# Redesigning a minibinder against a hydrogenase maturation protease

The starting design was a 74-residue minibinder modelled against a hydrogenase maturation protease from a Candidatus Diapherotrites archaeon.

Target sequence, possibly one domain of the protein: MEASNGKKQVLVFGNPLIENDSIALKVAHFIHKKNGSSFAFEFVNSPEELEKYGKELLIMDAVNGLDRVQVLESLDSIRLAPRITTHDFDLAFNLKLLEKTKRIDKVRIIAIPQEMSVQMAVFSVEKLLKRMKKAK

Starting design: SDELEELLKKALKMASKQEPGPGRTIIFTDEDDIEEFAKLLSEADDFTDEVDNIDLEEDPKNGKFYVYFNDEDQ

This is the structural model for those sequences.
């Protein structure tokens, strides 16, 4: 996954008009303002078009029912159950379809608890991104 | 781990009510206090890798915020 400026790309889902569905956008905004980030954040509305962003996807999304920020690395752990945000059904369906048709190779989802405070989420996501950069 | 111990001491001072937790866990009950501490952690992250040993968790059902200070030897 690679943005036009050579930075790794994070595909961010959310609705800024919905408080519990905007935390990933707020986190992306905070991290972007801290010059020197190795990641570029791209807001995505259309999970049907995810393959245009490459074969290895890094996604950031708010989820219901989690107590802490974590990375979901298996599509089998992505569920169609309604406890995920309203657009997560379409996201999980499209990701599984893209994987089965070999249009993507790898997906990782940075899952942020819907109700987590923004500053807690910012720290937790920054820590995860730092570790992803080192693990290359 | 001297920097980890310093962060632990700051968390103990910033918690509006200190509750005993298992191991090296600090429990905040005030959202403004945990947000301030999380900002300190984000700033410290620019200067030390010791924050990698700190995990944040929220339990919205009881209004508590957990800070886990993990040992590097784990």
């Amino acid at each position: 996954m690679e943005a036009s400026n050579g930075k790794k790309q994070v595909l961010v889902f959310g609705n800024p008009l919905i408080e519990n569905d905007s935390i990933a956008l707020k986190v992306a905004h905070f991290i972007h303002k801290k010059n020197g980030s190795s990641f570029a954040f791209e807001f995505v509305n259309s999970p049907e078009e995810l393959e245009k962003y490459g074969k290895e996807l890094l996604i950031m999304d708010a989820v219901n029912g989690l107590d802490r920020v974590q990375v979901l690395e298996s599509l089998d752990s992505i569920r169609l159950a309604p406890r995920i945000t309203t657009h997560d059904f379409d996201l999980a369906f499209n990701l599984k379809l893209l994987e089965k048709t070999k249009r993507i190779d790898k997906v990782r989802i940075i899952a942020i608890p819907q109700e987590m405070s923004v500053q807690m989420a910012v720290f937790s996501v920054e820590k995860l991104l730092k570790r992803m950069k080192k693990a290359k | 781990s001297d920097e980890l111990e310093e962060l632990l001491k700051k968390a103990l001072k910033m918690a509006s009510k200190q509750e005993p937790g298992p191991g090296r866990t600090i429990i905040f009950t005030d959202e403004d206090d945990i947000e301030e501490f999380a900002k300190l952690l984000s700033e410290a992250d620019d200067f030390t890798d010791e924050v990698d040993n700190i995990d944040l968790e929220e339990d919205p059902k009881n209004g508590k915020f957990y800070v886990y200070f993990n040992d590097e030897d784990q």

The binder's second helix and third strand lay against a target helix. Binder residues Ile34, Ala38, Leu41, Val51, Leu56 and Phe65 gathered around the target's Met120 and Phe123, while binder aspartates formed salt bridges with target Lys127, Lys130, Arg131 and Lys134.

All structures and effects on binding here were computed predictions, and none was measured. A script chose the replacements, applying them to the best design so far, called the baseline.

1. Following A38L and D45Q, the binder was predicted to bind far more weakly. In its second helix, Ala38 had nestled against target Gln119 and Met120, and Asp45 had paired with target Lys130. The variant could not be placed reliably, so crowding by leucine and loss of the salt bridge were only possible causes.

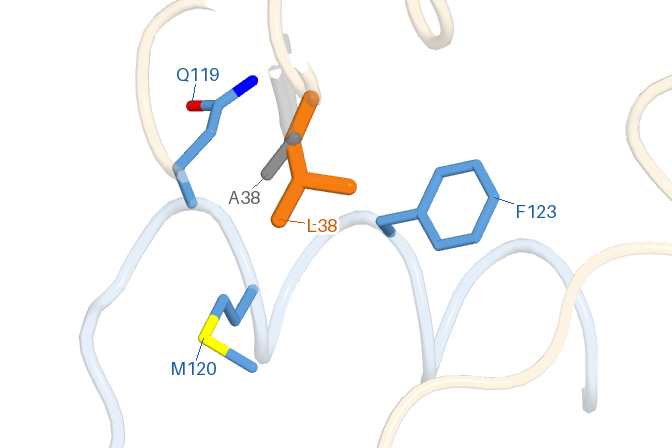
A38L beside target Gln119, Met120 and Phe123, with the old side chain gray, the new one orange and target residues blue. Throughout, dashed lines are the polar contacts of just the one model drawn; the description keeps to bonds found in a majority of the models.

2. Here was the deal with E31A and L41E: predicted binding was much worse. Binder Glu31 had only grazed target Ser117, whereas Leu41 had rested on target Phe123. No dependable arrangement emerged, but a charge placed against that aromatic ring seemed the likelier problem.

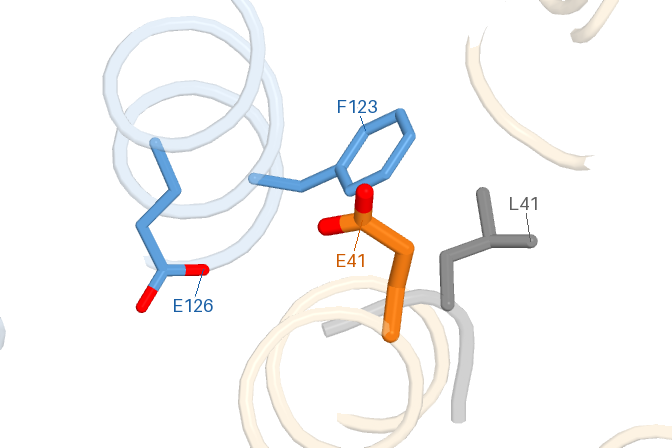
L41E laid onto the baseline's pose, near target Phe123 and Glu126.

3. The E57D variant was expected to leave the binder less able to bind. Glu57, on its third strand, had touched target Asp67 despite their shared negative charge. Aspartate kept that charge on a shorter side chain, but with the variant's placement uncertain, the contacts did not explain the decline.

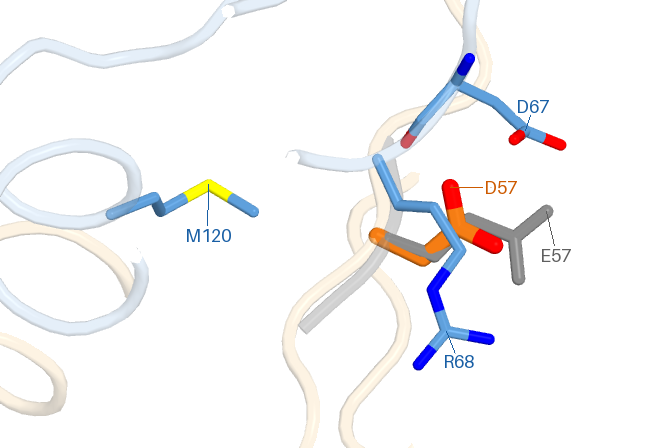
E57D with target Asp67, Arg68 and Met120.

4. Following E35Y and D55E, modelled binding was far weaker. Binder Glu35 had lain against target Ser117 and Gln119, and binder Asp55 had formed a salt bridge with target Lys127. No convincing complex formed, perhaps because the ring was too bulky or the longer acid paired poorly.

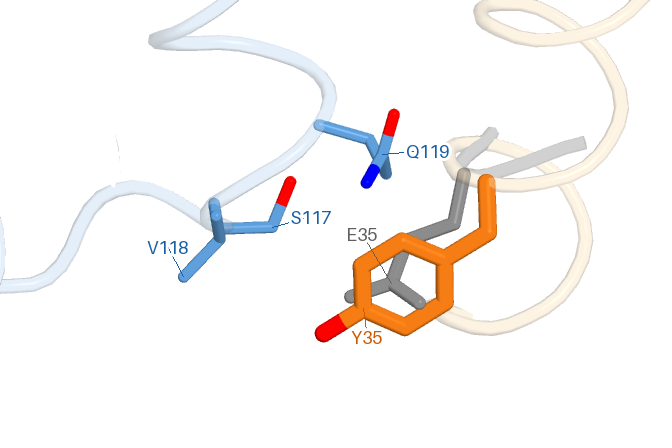
E35Y superimposed on the baseline's pose, beside target Ser117, Val118 and Gln119.

5. With A38M and E58Y, the prediction was worse binding. Binder Met38 kept alanine's contacts and reached target Phe123. Binder Tyr58 retained the backbone pairing with target Asp67 but traded a hydrogen bond to target Ser117 for contact with Glu115. Binder Ile34, Lys39 and Ser42 all lost contacts, suggesting that methionine had nudged the helix away.

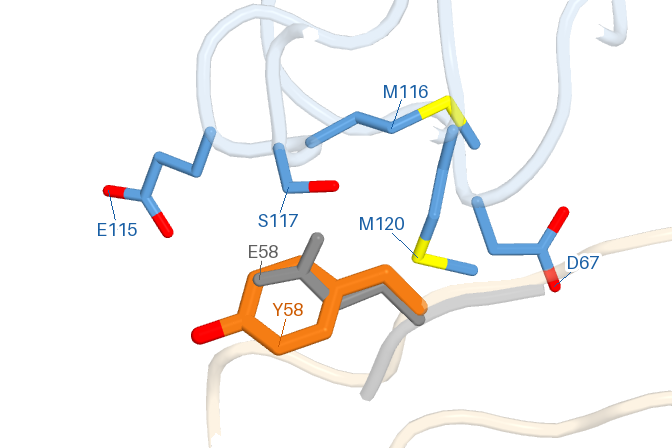
E58Y among target Asp67, Glu115, Ser117 and Met120.

6. The K39E and L56V variant was computed to be far less able to bind. Binder Lys39 had touched target Gln119, and binder Leu56 had spanned target Met120 and Phe123. Valine may have been too short for that job, though the accompanying charge reversal and the lack of a reliable structure left this open.

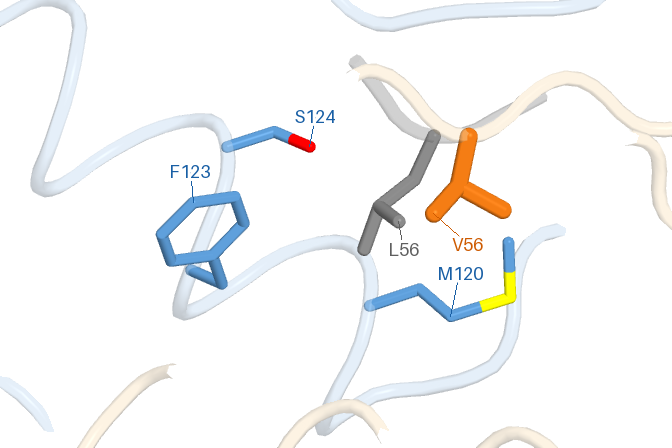
L56V laid onto the baseline's pose, facing target Met120, Phe123 and Ser124.

7. Following A38D and L41F, predicted binding fell sharply, and the binder found no clear position. Its Ala38 and Leu41 had covered target Met120 and Phe123, respectively. Burying an acid is costly, and a rigid ring needs more room than leucine, so either could have disrupted the patch.

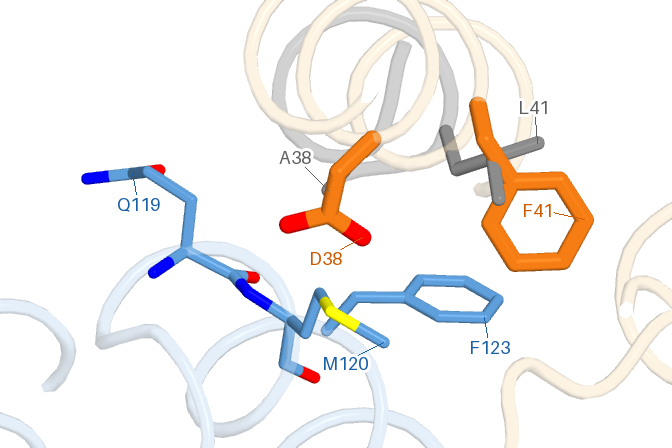
A38D and L41F overlaid on the baseline's pose, with target Gln119, Met120 and Phe123.

8. The story with I54S was much worse predicted binding. Binder Ile54 had made a backbone hydrogen bond to target Lys127, which serine could in principle also make, so that contact did not explain the result. No trustworthy complex emerged; perhaps the branched side chain had helped hold the strand in shape.

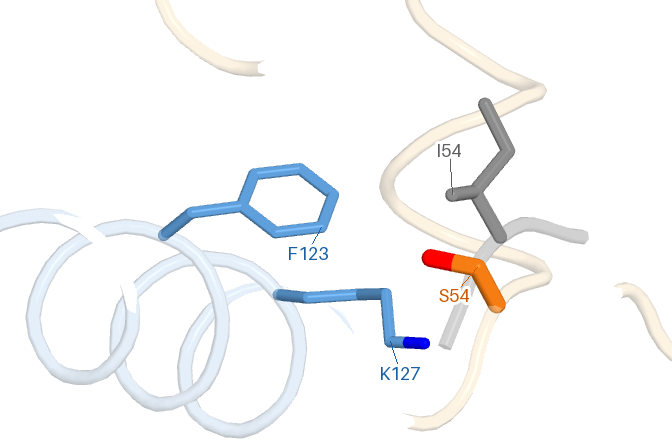
I54S laid onto the baseline's pose, near target Phe123 and Lys127.

9. L41F with L56I was expected to leave the binder far less able to bind. Both leucines had touched target Phe123, and Leu56 also met target Met120. Although both replacements were hydrophobic, the variant had no dependable placement, suggesting that shape mattered at one or both sites.

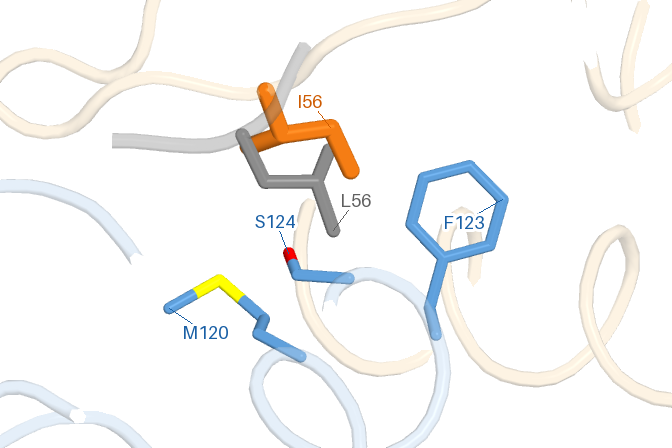
L56I beside target Met120, Phe123 and Ser124.

10. Following E35N and D45N, the binder was predicted to bind more strongly, and this design became the baseline. Its Asn35 hydrogen-bonded to target Ser117 while staying against Gln119. Its Asn45 exchanged the salt bridge with target Lys130 for hydrogen bonds and removed a negative charge near target Glu126. Elsewhere, binder Ser42 gained contacts with target Lys34 and Phe123, and binder Asp55 paired with target Arg68. Less repulsion and better hydrogen bonding plausibly helped, though neither replacement was tested alone.

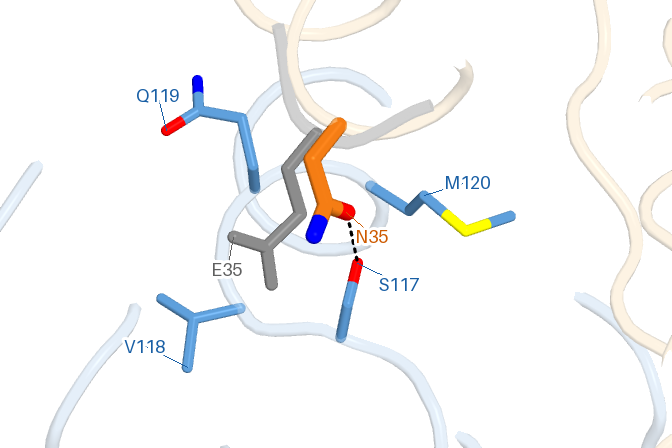
E35N with target Ser117, Val118, Gln119 and Met120.

11. For A38F and E58L, the computed verdict was far worse binding. Binder Ala38 had fitted against target Gln119 and Met120, and binder Glu58 had paired backbones with target Asp67. The new contacts were unresolved, but the result again fitted limited room at binder position 38.

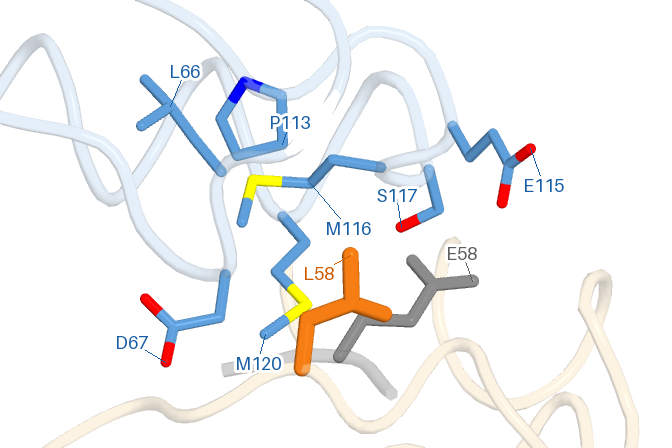
E58L surrounded by target residues including Asp67, Glu115 and Met120.

12. The I54T and E58R variant was predicted to be about as able to bind as the baseline, and was not kept. Both binder positions preserved their backbone hydrogen bonds. Thr54, branched like isoleucine, touched target Phe123, and Arg58 added a salt bridge with target Glu115. These extra contacts brought no clear benefit, possibly because gains and costs cancelled.

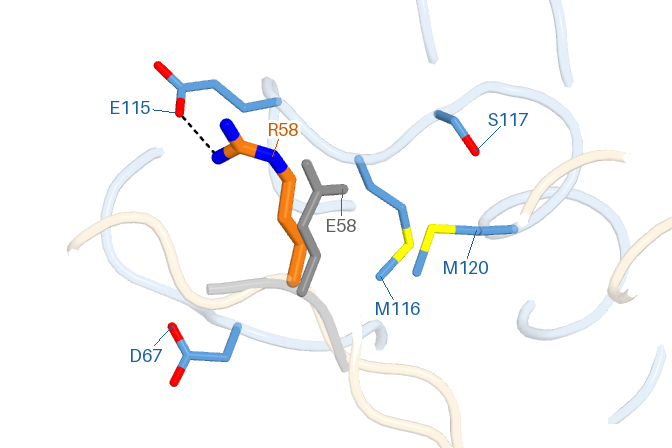
E58R near target Asp67, Glu115 and Met120.

13. Following E58H, modelled binding was stronger, and the replacement joined the baseline. Binder His58 kept the backbone pairing with target Asp67, leaned against target Glu115 and hydrogen-bonded to that residue's backbone. A compact polar ring probably suited this acidic neighbourhood better than another acid did.

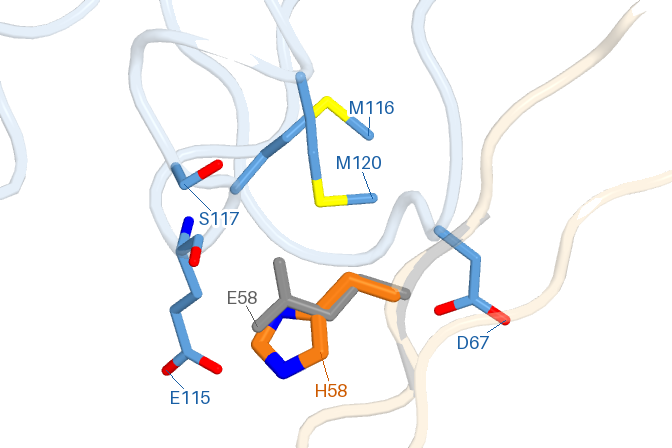
E58H with target Asp67, Glu115, Met116, Ser117 and Met120.

14. Here was the deal with D52L and Y68H: predicted binding improved, and both were carried forward. In the binder's loop, Asp52 had engaged target Lys130 and Arg131, whereas Leu52 settled against target Phe123. On the fourth strand, His68 hydrogen-bonded to target Arg68, where tyrosine had made no lasting contact. The loop's other contacts shifted too, with binder Glu50 taking over Asp49's salt bridge to target Lys134. Better cover for the aromatic ring, the new hydrogen bond or both may have contributed.

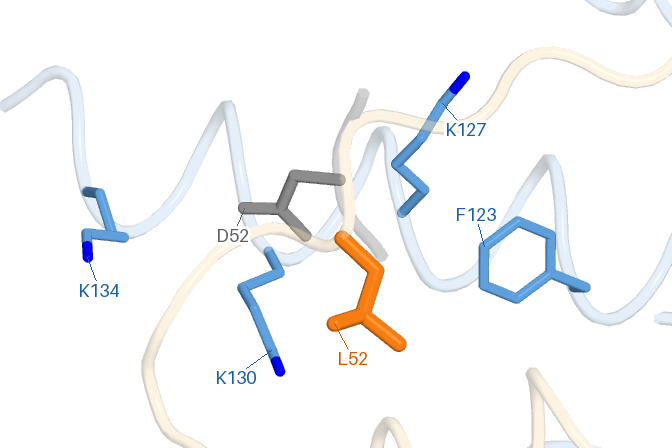
D52L beside target Phe123, Lys127, Lys130 and Lys134.

15. N35L with S42I was expected to leave the binder much less able to bind. Its Asn35 had hydrogen-bonded to target Ser117, and its Ser42 to target Lys34 and Glu126. Hydrocarbon side chains cannot make such bonds, which may be why no convincing complex appeared.

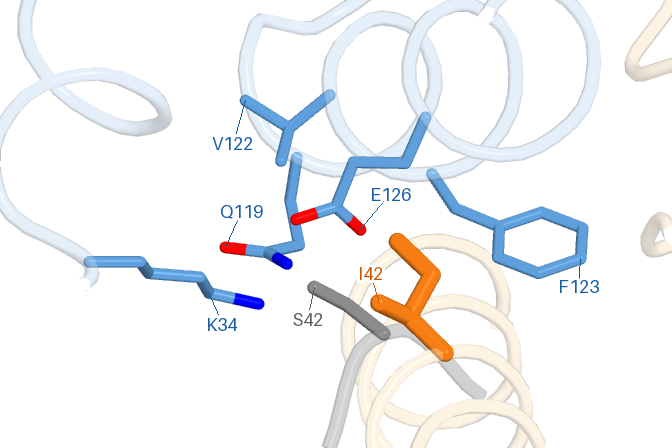
S42I overlaid on the baseline's pose, near target Lys34, Phe123 and Glu126.

16. Following V51Y and E57W, predicted binding was weaker. Binder Tyr51 touched target Lys127, Lys130 and Arg131, as valine had. Binder Trp57 stayed against target Asp67 and Arg68 but lost glutamate's salt bridge to the latter. That loss may have mattered, as may the hydrogen bonds lost by binder Asp49 and Asn53.

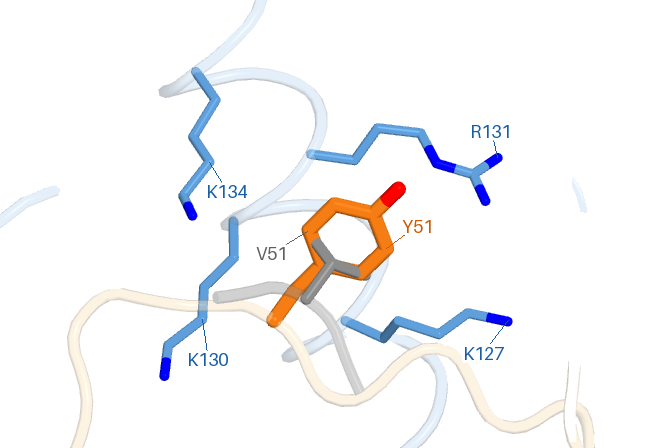
V51Y among target Lys127, Lys130, Arg131 and Lys134.

17. With D49E, computed binding was about the same, and the baseline stood. Either binder residue made a backbone hydrogen bond to target Lys134, so side-chain length apparently mattered little.

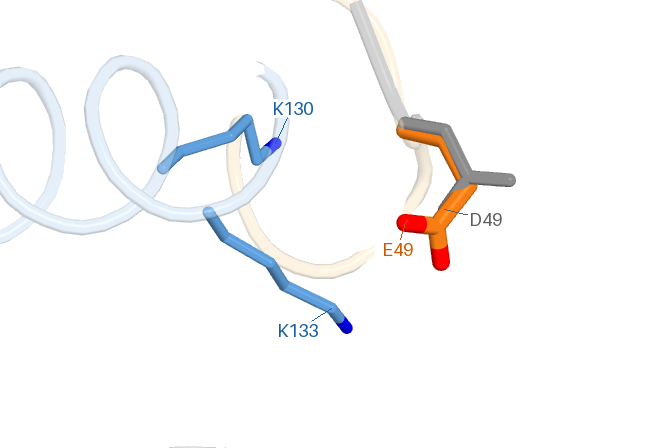
D49E near target Lys130 and Lys133.

The best overall was design 14, carrying E35N, D45N, D52L, E58H and Y68H. It was predicted to bind far better than the start, with a confidently modelled interface.

Final design: SDELEELLKKALKMASKQEPGPGRTIIFTDEDDINEFAKLLSEANDFTDEVLNIDLEHDPKNGKFYVHFNDEDQ

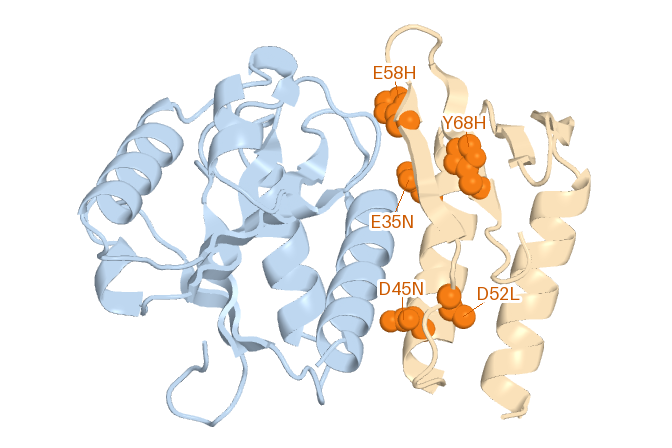
The final complex, with the target pale blue, the binder pale orange and side chains that differ from the start as orange spheres.

The predictions favored a closely fitted hydrophobic centre around target Met120 and Phe123. On the binder, that meant a small Ala38, leucines at 41 and 56, and a branched residue at 54, supported by Ile34, Phe65 and Leu52, although the last arrived together with His68.

Around that centre, they favored matched polar partners: binder Asn35 for target Ser117, Ser42 for target Lys34 and Glu126, Asn45 for target Lys130, and His58 for the backbone of target Asp67 and Glu115. Binder Asp55, Glu57 and His68 engaged target Arg68, with Asp55 also reaching target Lys127.

The predictions argued against serine at binder position 54 and aspartate at 57. Less directly, since these came from paired replacements, they also discouraged enlarging Ala38, putting charge into the centre, reshaping Leu41 or Leu56, and swapping the hydrogen-bonding side chains at 35 and 42 for hydrophobic ones.